Redesigning a minibinder against a DUF86 domain-containing protein

The most distinctive residue of this site is a phenylalanine on a target helix, with a second phenylalanine about one turn further on. Around this greasy pair lie arginines, lysines, acids and a histidine, so a binder here meets oily and charged surface side by side. The target is a DUF86 domain-containing protein from Planctomycetota, and the binder is a 64-residue minibinder. Every structure and every outcome below was computed by a structure prediction model scoring the interface; nothing was measured, and whether any design really binds is unknown.

Target sequence: MPINGVVESKLRFLEQTLADLESWPLGDLAQFAHNSMLRRAVERALQLGIESMIDVAERILAAKRLAPADTAAQNLKKLQEIGILKDADRYAEMVRFRNFIVHRYEHIEPDIVYGLARHKLGCLRDFIDEIRKACAGA
Starting binder: MSERARELKEMYERWKAEGIPSEEAKEKAMDAALAVVSALAEQGMDDENLRRLMREVLAILESD

Predicted structure:
């Protein structure tokens, strides 16, 4: 399955966003909590990364002429059902977290933002790799 | 420690005992924590309790 230009553009944006997140020195939780500029940058980059993942899923379904599901999490499940993703549940949990953020209008507690940046960036990396592999003719 | 955090700690320790590398086990624990937080938020748990649960999970993962 060839990557179309829109999917490729969104993957490049996600890759750059992930690279930014990986380049930023988080320090420990206490250091992170006291660095308001870094906290805001990380929070925003996580939001953008998760949005990119959602957009890629929708674009792939559209390219395959499949109807989108009612939620972004269900669209990720559809990608698993058609063999593009191995374990959509990992990605669906990040999508649910983004919905939580958007719904509240407030900044995420430093602890939560730190946990995502410390322990979930590999999830975004694996998403990119799975999409790239599926589109390269796997 | 809350009951939910204790359950997450037990899952995390089980994954490590099964041979899952520590960093992978931490990611799986974060996935489980996000699922629990999302479900509790949908049930109406207040923000303070949701934040406390996440803080407890992070303490578990950081202590390792």
């Amino acid at each position: 399955m060839p990557i179309n230009g829109v999917v490729e553009s969104k993957l490049r944006f996600l890759e750059q966003t992930l690279a930014d997140l990986e380049s930023w020195p988080l320090g420990d939780l206490a250091q992170f909590a006291h660095n308001s500029m870094l906290r805001r940058a990380v929070e925003r980059a996580l939001q953008l990364g998760i949005e990119s993942m959602i957009d890629v899923a929708e674009r792939i379904l559209a390219a395959k002429r499949l109807a989108p599901a009612d939620t972004a999490a269900q669209n990720l499940k559809k990608l698993q059902e058609i063999g593009i993703l191995k374990d959509a549940d990992r990605y669906a949990e990040m999508v649910r977290f983004r919905n939580f953020i958007v719904h509240r209008y407030e900044h995420i507690e430093p602890d939560i933002v730190y946990g995502l940046a410390r322990h979930k960036l590999g999830c975004l990396r694996d998403f990119i790799d799975e999409i790239r592999k599926a589109c390269a003719g796997a | 420690m809350s009951e939910r955090a204790r359950e997450l700690k037990e899952m995390y320790e089980r994954w490590k005992a099964e041979g899952i590398p520590s960093e992978e086990a931490k990611e799986k624990a974060m996935d489980a924590a996000l699922a629990v937080v999302s479900a509790l938020a949908e049930q109406g748990m207040d923000d303070e309790n949701l934040r406390r649960l996440m803080r407890e999970v992070l303490a578990i993962l950081e202590s390792d």

The two phenylalanines are the target's F97 and F100. In the starting model, binder helix 2 met F97, F100 and the basic residues R90 and K120, while helix 3 met the acids E109 and D111 along with I112 and H119.

1. Round 1 combined the replacements K26G and L34I on binder helix 2 with R51K on helix 3. The result was a poorer predicted binder than the starting design, which stayed the best design so far. K26 had packed against the target's H119, and G26 hardly reached it. L34 had covered F97 and L116; I34 kept only F97. K51 still paired with E109 and also met Y105. Glycine has no side chain to offer H119, which may have contributed, but the three effects cannot be separated.

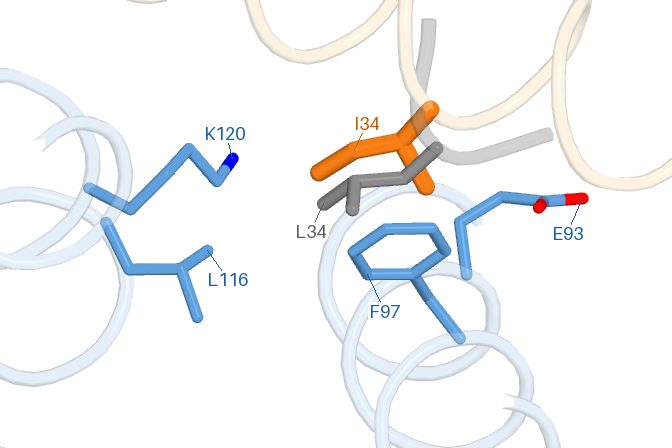
Close-up of L34I, with the old side chain gray, the new one orange and target residues E93, F97, L116 and K120 blue. Each close-up shows one of several predicted models, with close polar atoms joined by dashes; the description keeps to bonds found in a majority of the models.

2. Round 2 brought E27D on helix 2 together with M54I and L61K on helix 3. It was a far poorer predicted binder, and the starting design remained the best. There, E27 had formed salt bridges with the target's R90 and K120, M54 had packed on I112, and L61 on H119. The model found no dependable placement for the new trio, so there are no new contacts to compare. One possible factor is that lysine put a charge where an oily side chain had met H119.

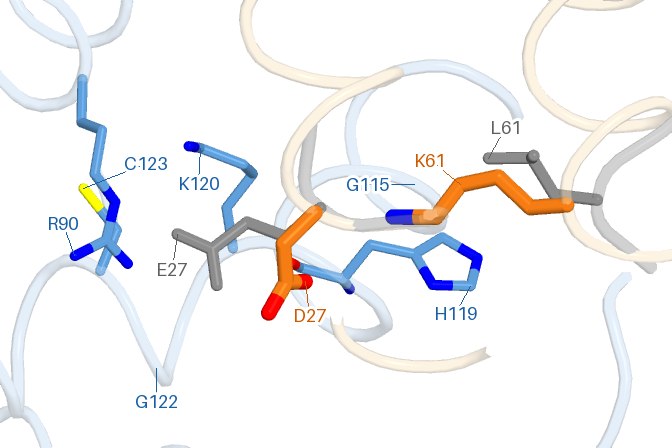
Close-up of E27D and L61K, laid onto the earlier design's pose, with target residues R90, G115, H119, K120, G122 and C123.

3. Round 3 joined L34I on helix 2 to D47E and M54F on helix 3. This was a far better predicted binder than the starting design, and all three replacements were carried forward. I34 touched the target's E93, F97 and K120, giving up L116. E47 packed on R104 where D47 had made a salt bridge, and F54 reached F97 and G115 as well as I112. D31 gained a salt bridge with R90, while E27 lost its own pairings. The broad aromatic ring at 54 probably suited this oily patch, though its share of the gain was not isolated.

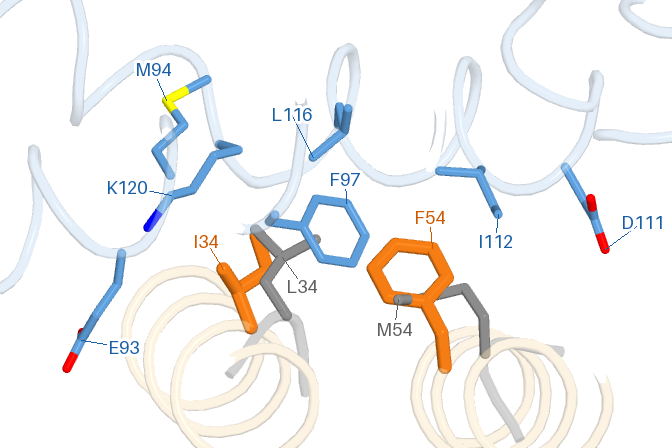
Close-up of L34I and M54F, with target residues E93, M94, F97, D111, I112, L116 and K120.

4. Round 4 tested S38N and A41H, both on helix 2. The pair made a better predicted binder, and both replacements were kept. S38 had hydrogen-bonded to the backbone of the target's E93. N38 did so too, added hydrogen bonds to the E93 side chain and the F97 backbone, and packed on R96 and F97. H41 stayed against F100, as A41 had. Asparagine's larger polar side chain may explain part of the gain.

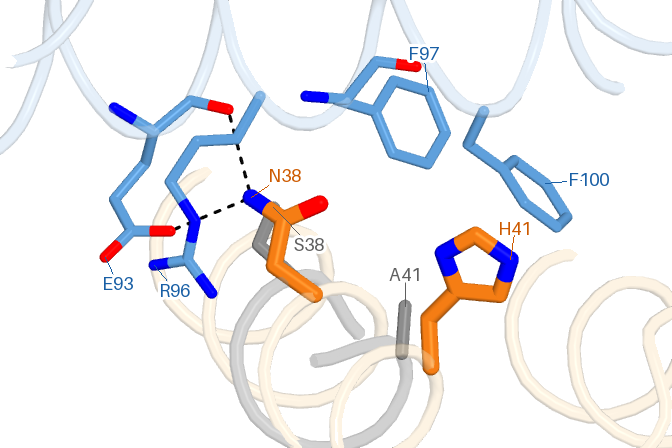
Close-up of S38N and A41H, with target residues E93, R96, F97 and F100.

5. Round 5 introduced E42N on helix 2, plus L61I and E62L on helix 3. It was an equally good predicted binder, so the best design so far was left unchanged. E42 had paired with the target's R96, and N42 made no steady contact. I61 kept H119. L62 stayed on Y114 but lost the salt bridge with R118 and the hydrogen bond to H119. Since two salt bridges went without a net cost, neither seems indispensable, unless other shifts made up for them.

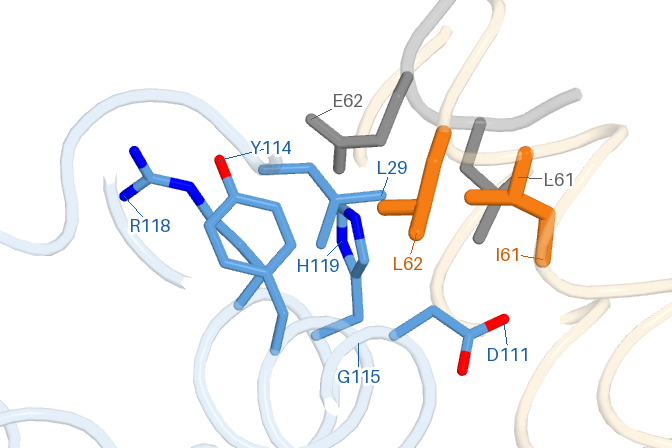
Close-up of E62L and L61I, with target residues L29, D111, Y114, G115, R118 and H119.

6. Round 6 put together I34M on helix 2 with E47G and R55N on helix 3. The outcome was a far poorer predicted binder, and none of the three was kept. M34 actually touched more of the target, adding M94 and L116 to F97 and K120, though it left E93. G47 lost the salt bridge with R104 and nearly all contact with F100. R55 had bridged E109 and D111; N55 kept only D111, through packing and a hydrogen bond. Asparagine carries no charge to balance those acids, a likely part of the loss.

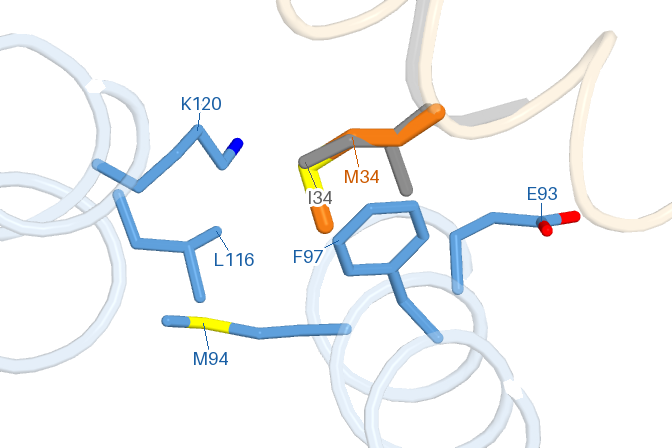
Close-up of I34M, with target residues E93, M94, F97, L116 and K120.

7. Round 7 paired I34S on helix 2 with E47Q and L61I on helix 3. It too was a far poorer predicted binder, and the best design so far stood. S34 held on to the target's F97 but lost E93 and K120. Q47 still packed on F100 without the salt bridge to R104, and I61 stayed on H119. Serine is small and polar, probably a weak partner for a phenylalanine, though the E47 change may have added to the loss.

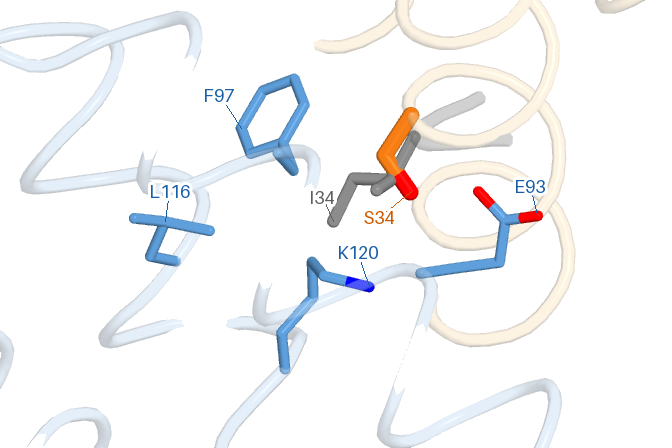
Close-up of I34S, with target residues E93, F97, L116 and K120.

8. Round 8 changed two helix 2 positions, with D31Q and N38W. The variant was a far poorer predicted binder and was set aside. D31 had formed salt bridges with the target's R90 and K120, and N38 had hydrogen-bonded to E93 and the F97 backbone. The model could not place the new complex reliably, so its contacts are unknown. Glutamine has no charge to offer R90 and K120, and tryptophan is far bulkier than asparagine; either could have hurt.

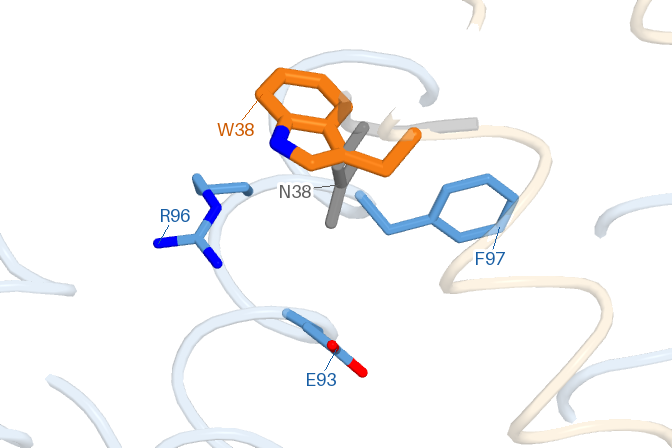
Close-up of N38W, with target residues E93, R96 and F97.

9. Round 9 made a single replacement, V37I, on helix 2. It was a better predicted binder, and I37 was carried forward. Both side chains packed on the target's F97, and the only other change was that the binder's F54 now touched D111. With nothing else altered, the gain belongs to this replacement. Isoleucine is slightly larger and just as oily, which may suit the phenylalanine, although the contact list barely shows it.

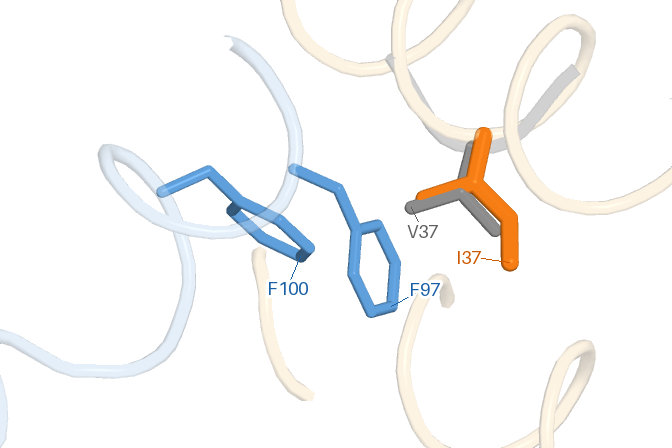
Close-up of V37I, with target residues F97 and F100.

10. Round 10 tried S22I and E23K on helix 2 alongside R51K on helix 3. The trio gave a better predicted binder, and all three were kept. Positions 22 and 23 touched nothing steadily on the target before or after. K51 kept the packing on E109 and I112 and the salt bridge with E109, and was no longer near the like-charged R104, which may have helped. E47 lost its bridge to R104, while R55 gained one with E109. The contacts do not settle which replacement mattered.

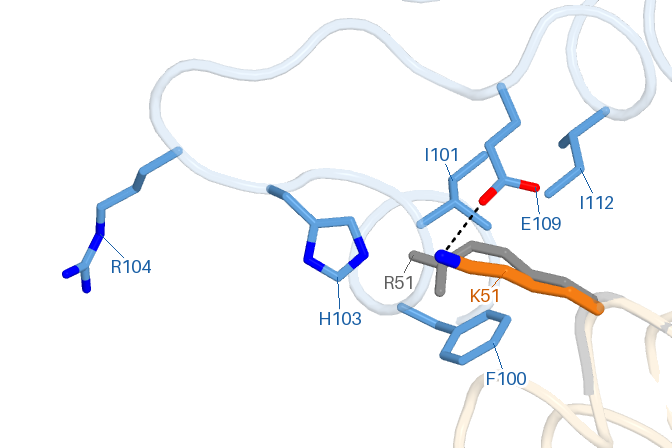
Close-up of R51K, with target residues F100, I101, H103, R104, E109 and I112.

11. Round 11 united I37M on helix 2 with R55M and L61I on helix 3. This was a far poorer predicted binder, and the best design so far held its place. I37 had packed on the target's F97 and F100; M37 kept only F97. M55 still lay against D111 but lost both salt bridges, to E109 and D111. I61 remained on H119. Putting an uncharged side chain beside two acids is a plausible cause, with the change at 37 perhaps adding to it.

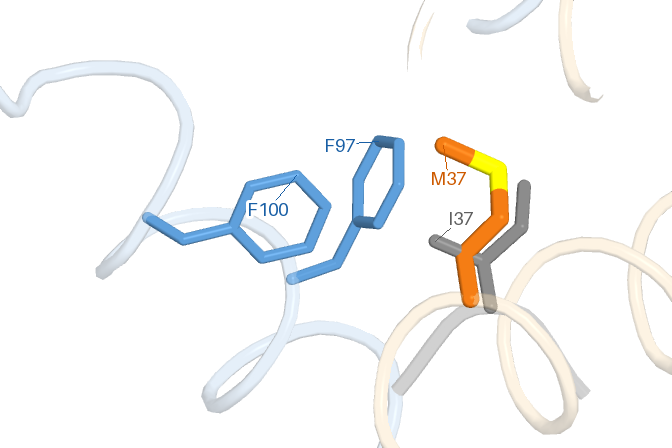
Close-up of I37M, with target residues F97 and F100.

12. Round 12 set I34F beside N38Y, both on helix 2. The two gave a poorer predicted binder and were dropped. F34 gained the target's M94 and L116 while keeping E93, F97 and K120. Y38 lost every hydrogen bond N38 had made to E93 and F97, and packed only on R96. Those lost hydrogen bonds may have outweighed the extra contact at 34.

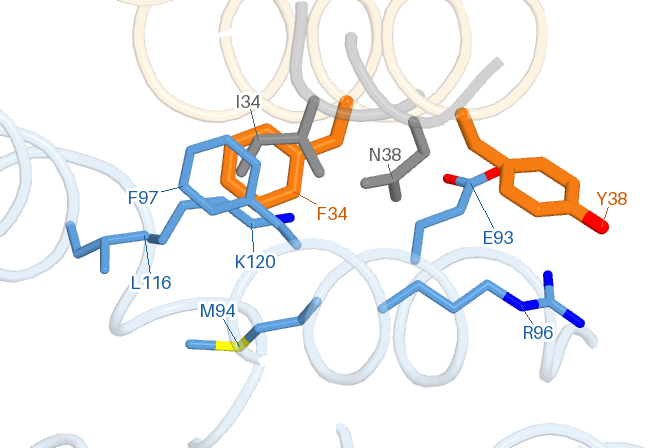
Close-up of I34F and N38Y, with target residues E93, M94, R96, F97, L116 and K120.

13. Round 13 placed I34F on helix 2 with S63A near the end of helix 3. Again the outcome was a poorer predicted binder, and neither was kept. F34 made the same wider set of contacts with the target, while position 63 touched nothing before or after. Elsewhere M30 lost G115, A35 lost E93, and N38 lost its packing on F97. The bulkier ring may have disturbed these neighbors, so more contact at 34 did not mean a better interface.

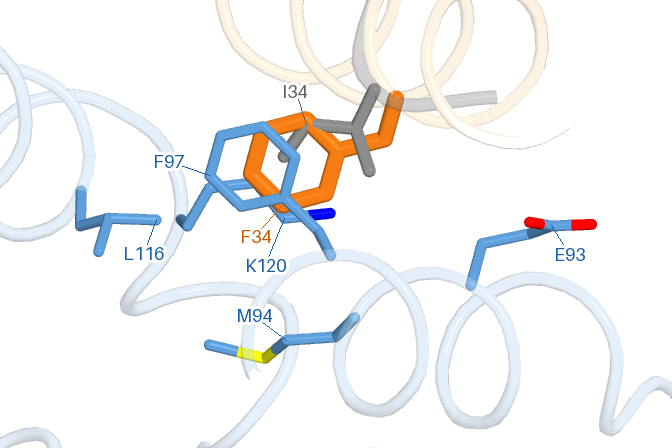
Close-up of I34F, with target residues E93, M94, F97, L116 and K120.

14. Round 14 combined K26R and E27R on helix 2 with K51W on helix 3. It was a far poorer predicted binder, leaving the best design so far as it was. R26 kept the target's H119. E27 had paired with R90, whereas R27 set a positive charge close to it. W51 packed on I101, E109 and I112 but could no longer bridge E109. Lost and reversed charge pairing is the likeliest reason.

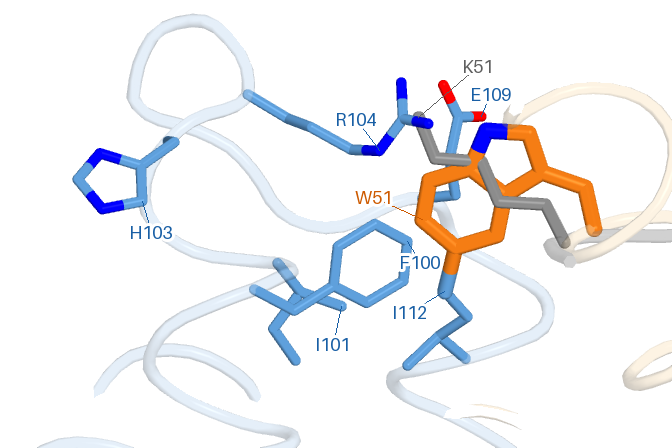
Close-up of K51W, with target residues F100, I101, H103, R104, E109 and I112.

15. Round 15 tested H41A on helix 2 with K51R and E62A on helix 3. The combination was a poorer predicted binder and was not carried forward. A41 still packed on the target's F100. R51 stayed on E109 and I112 without the salt bridge K51 had made. E62 had met Y114, R118 and H119, and A62 met none of them. Alanine is probably too small to replace those contacts, but the other two changes may share the blame.

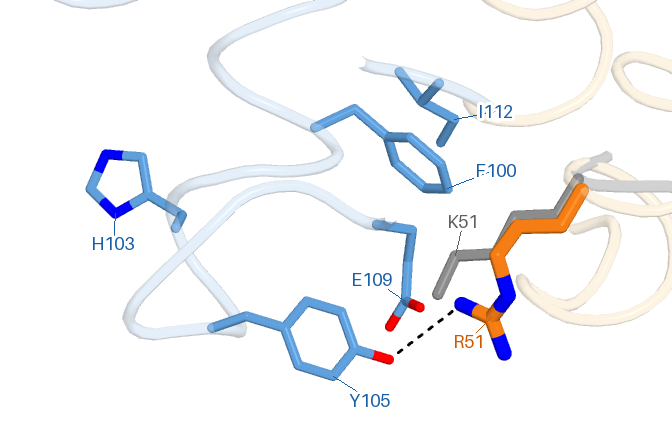
Close-up of K51R, with target residues F100, H103, Y105, E109 and I112.

16. Round 16 swapped two helix 3 residues, with F54L and R55K. The pair was a far poorer predicted binder, and F54 and R55 stayed. L54 kept the target's F97 and I112 but lost G115. K55 held its salt bridge with E109 and lost the one with D111. Leucine lacks the aromatic ring of phenylalanine, which may matter here, though the two changes cannot be told apart.

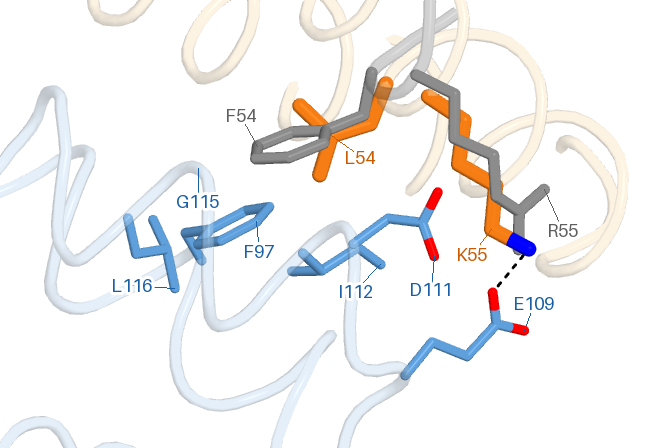
Close-up of F54L and R55K, with target residues F97, E109, D111, I112, G115 and L116.

The best design overall was the one from round 10, a far better predicted binder than the starting design. It carries S22I, E23K, L34I, V37I, S38N, A41H, D47E, R51K and M54F.

Final binder: MSERARELKEMYERWKAEGIPIKEAKEKAMDAAIAVINALHEQGMDEENLKRLFREVLAILESD

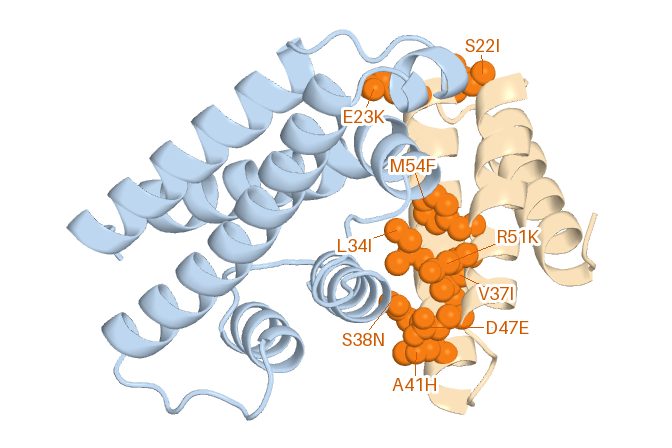
The whole final complex, target pale blue and binder pale orange, with side chains that differ from the start shown as orange spheres.

What this target wants, as far as the predictions favor anything, is an oily center framed by matched charges. Around the target's F97 and F100, they favor isoleucine at binder positions 34 and 37 and phenylalanine at 54. Only V37I was tested alone; at 34, serine, methionine and phenylalanine all appeared in poorer designs, so neither a small polar side chain nor sheer bulk looks promising. Position 38 seems to want a compact polar side chain that can hydrogen-bond to E93 and F97, as asparagine does, rather than a large aromatic one.

Charge should oppose charge. Acids at 27 and 31 suit R90 and K120, and basic residues at 51 and 55 suit E109 and D111, with lysine at 51 and arginine at 55 in the best design. Glutamate at 47 looks worth keeping, and at 61 an oily side chain against H119 looks safer than lysine. Position 62 is less clear, since leucine cost nothing overall while alanine came in a poorer set. Most of these lessons rest on replacements made together, so they are best treated as leads to test one at a time.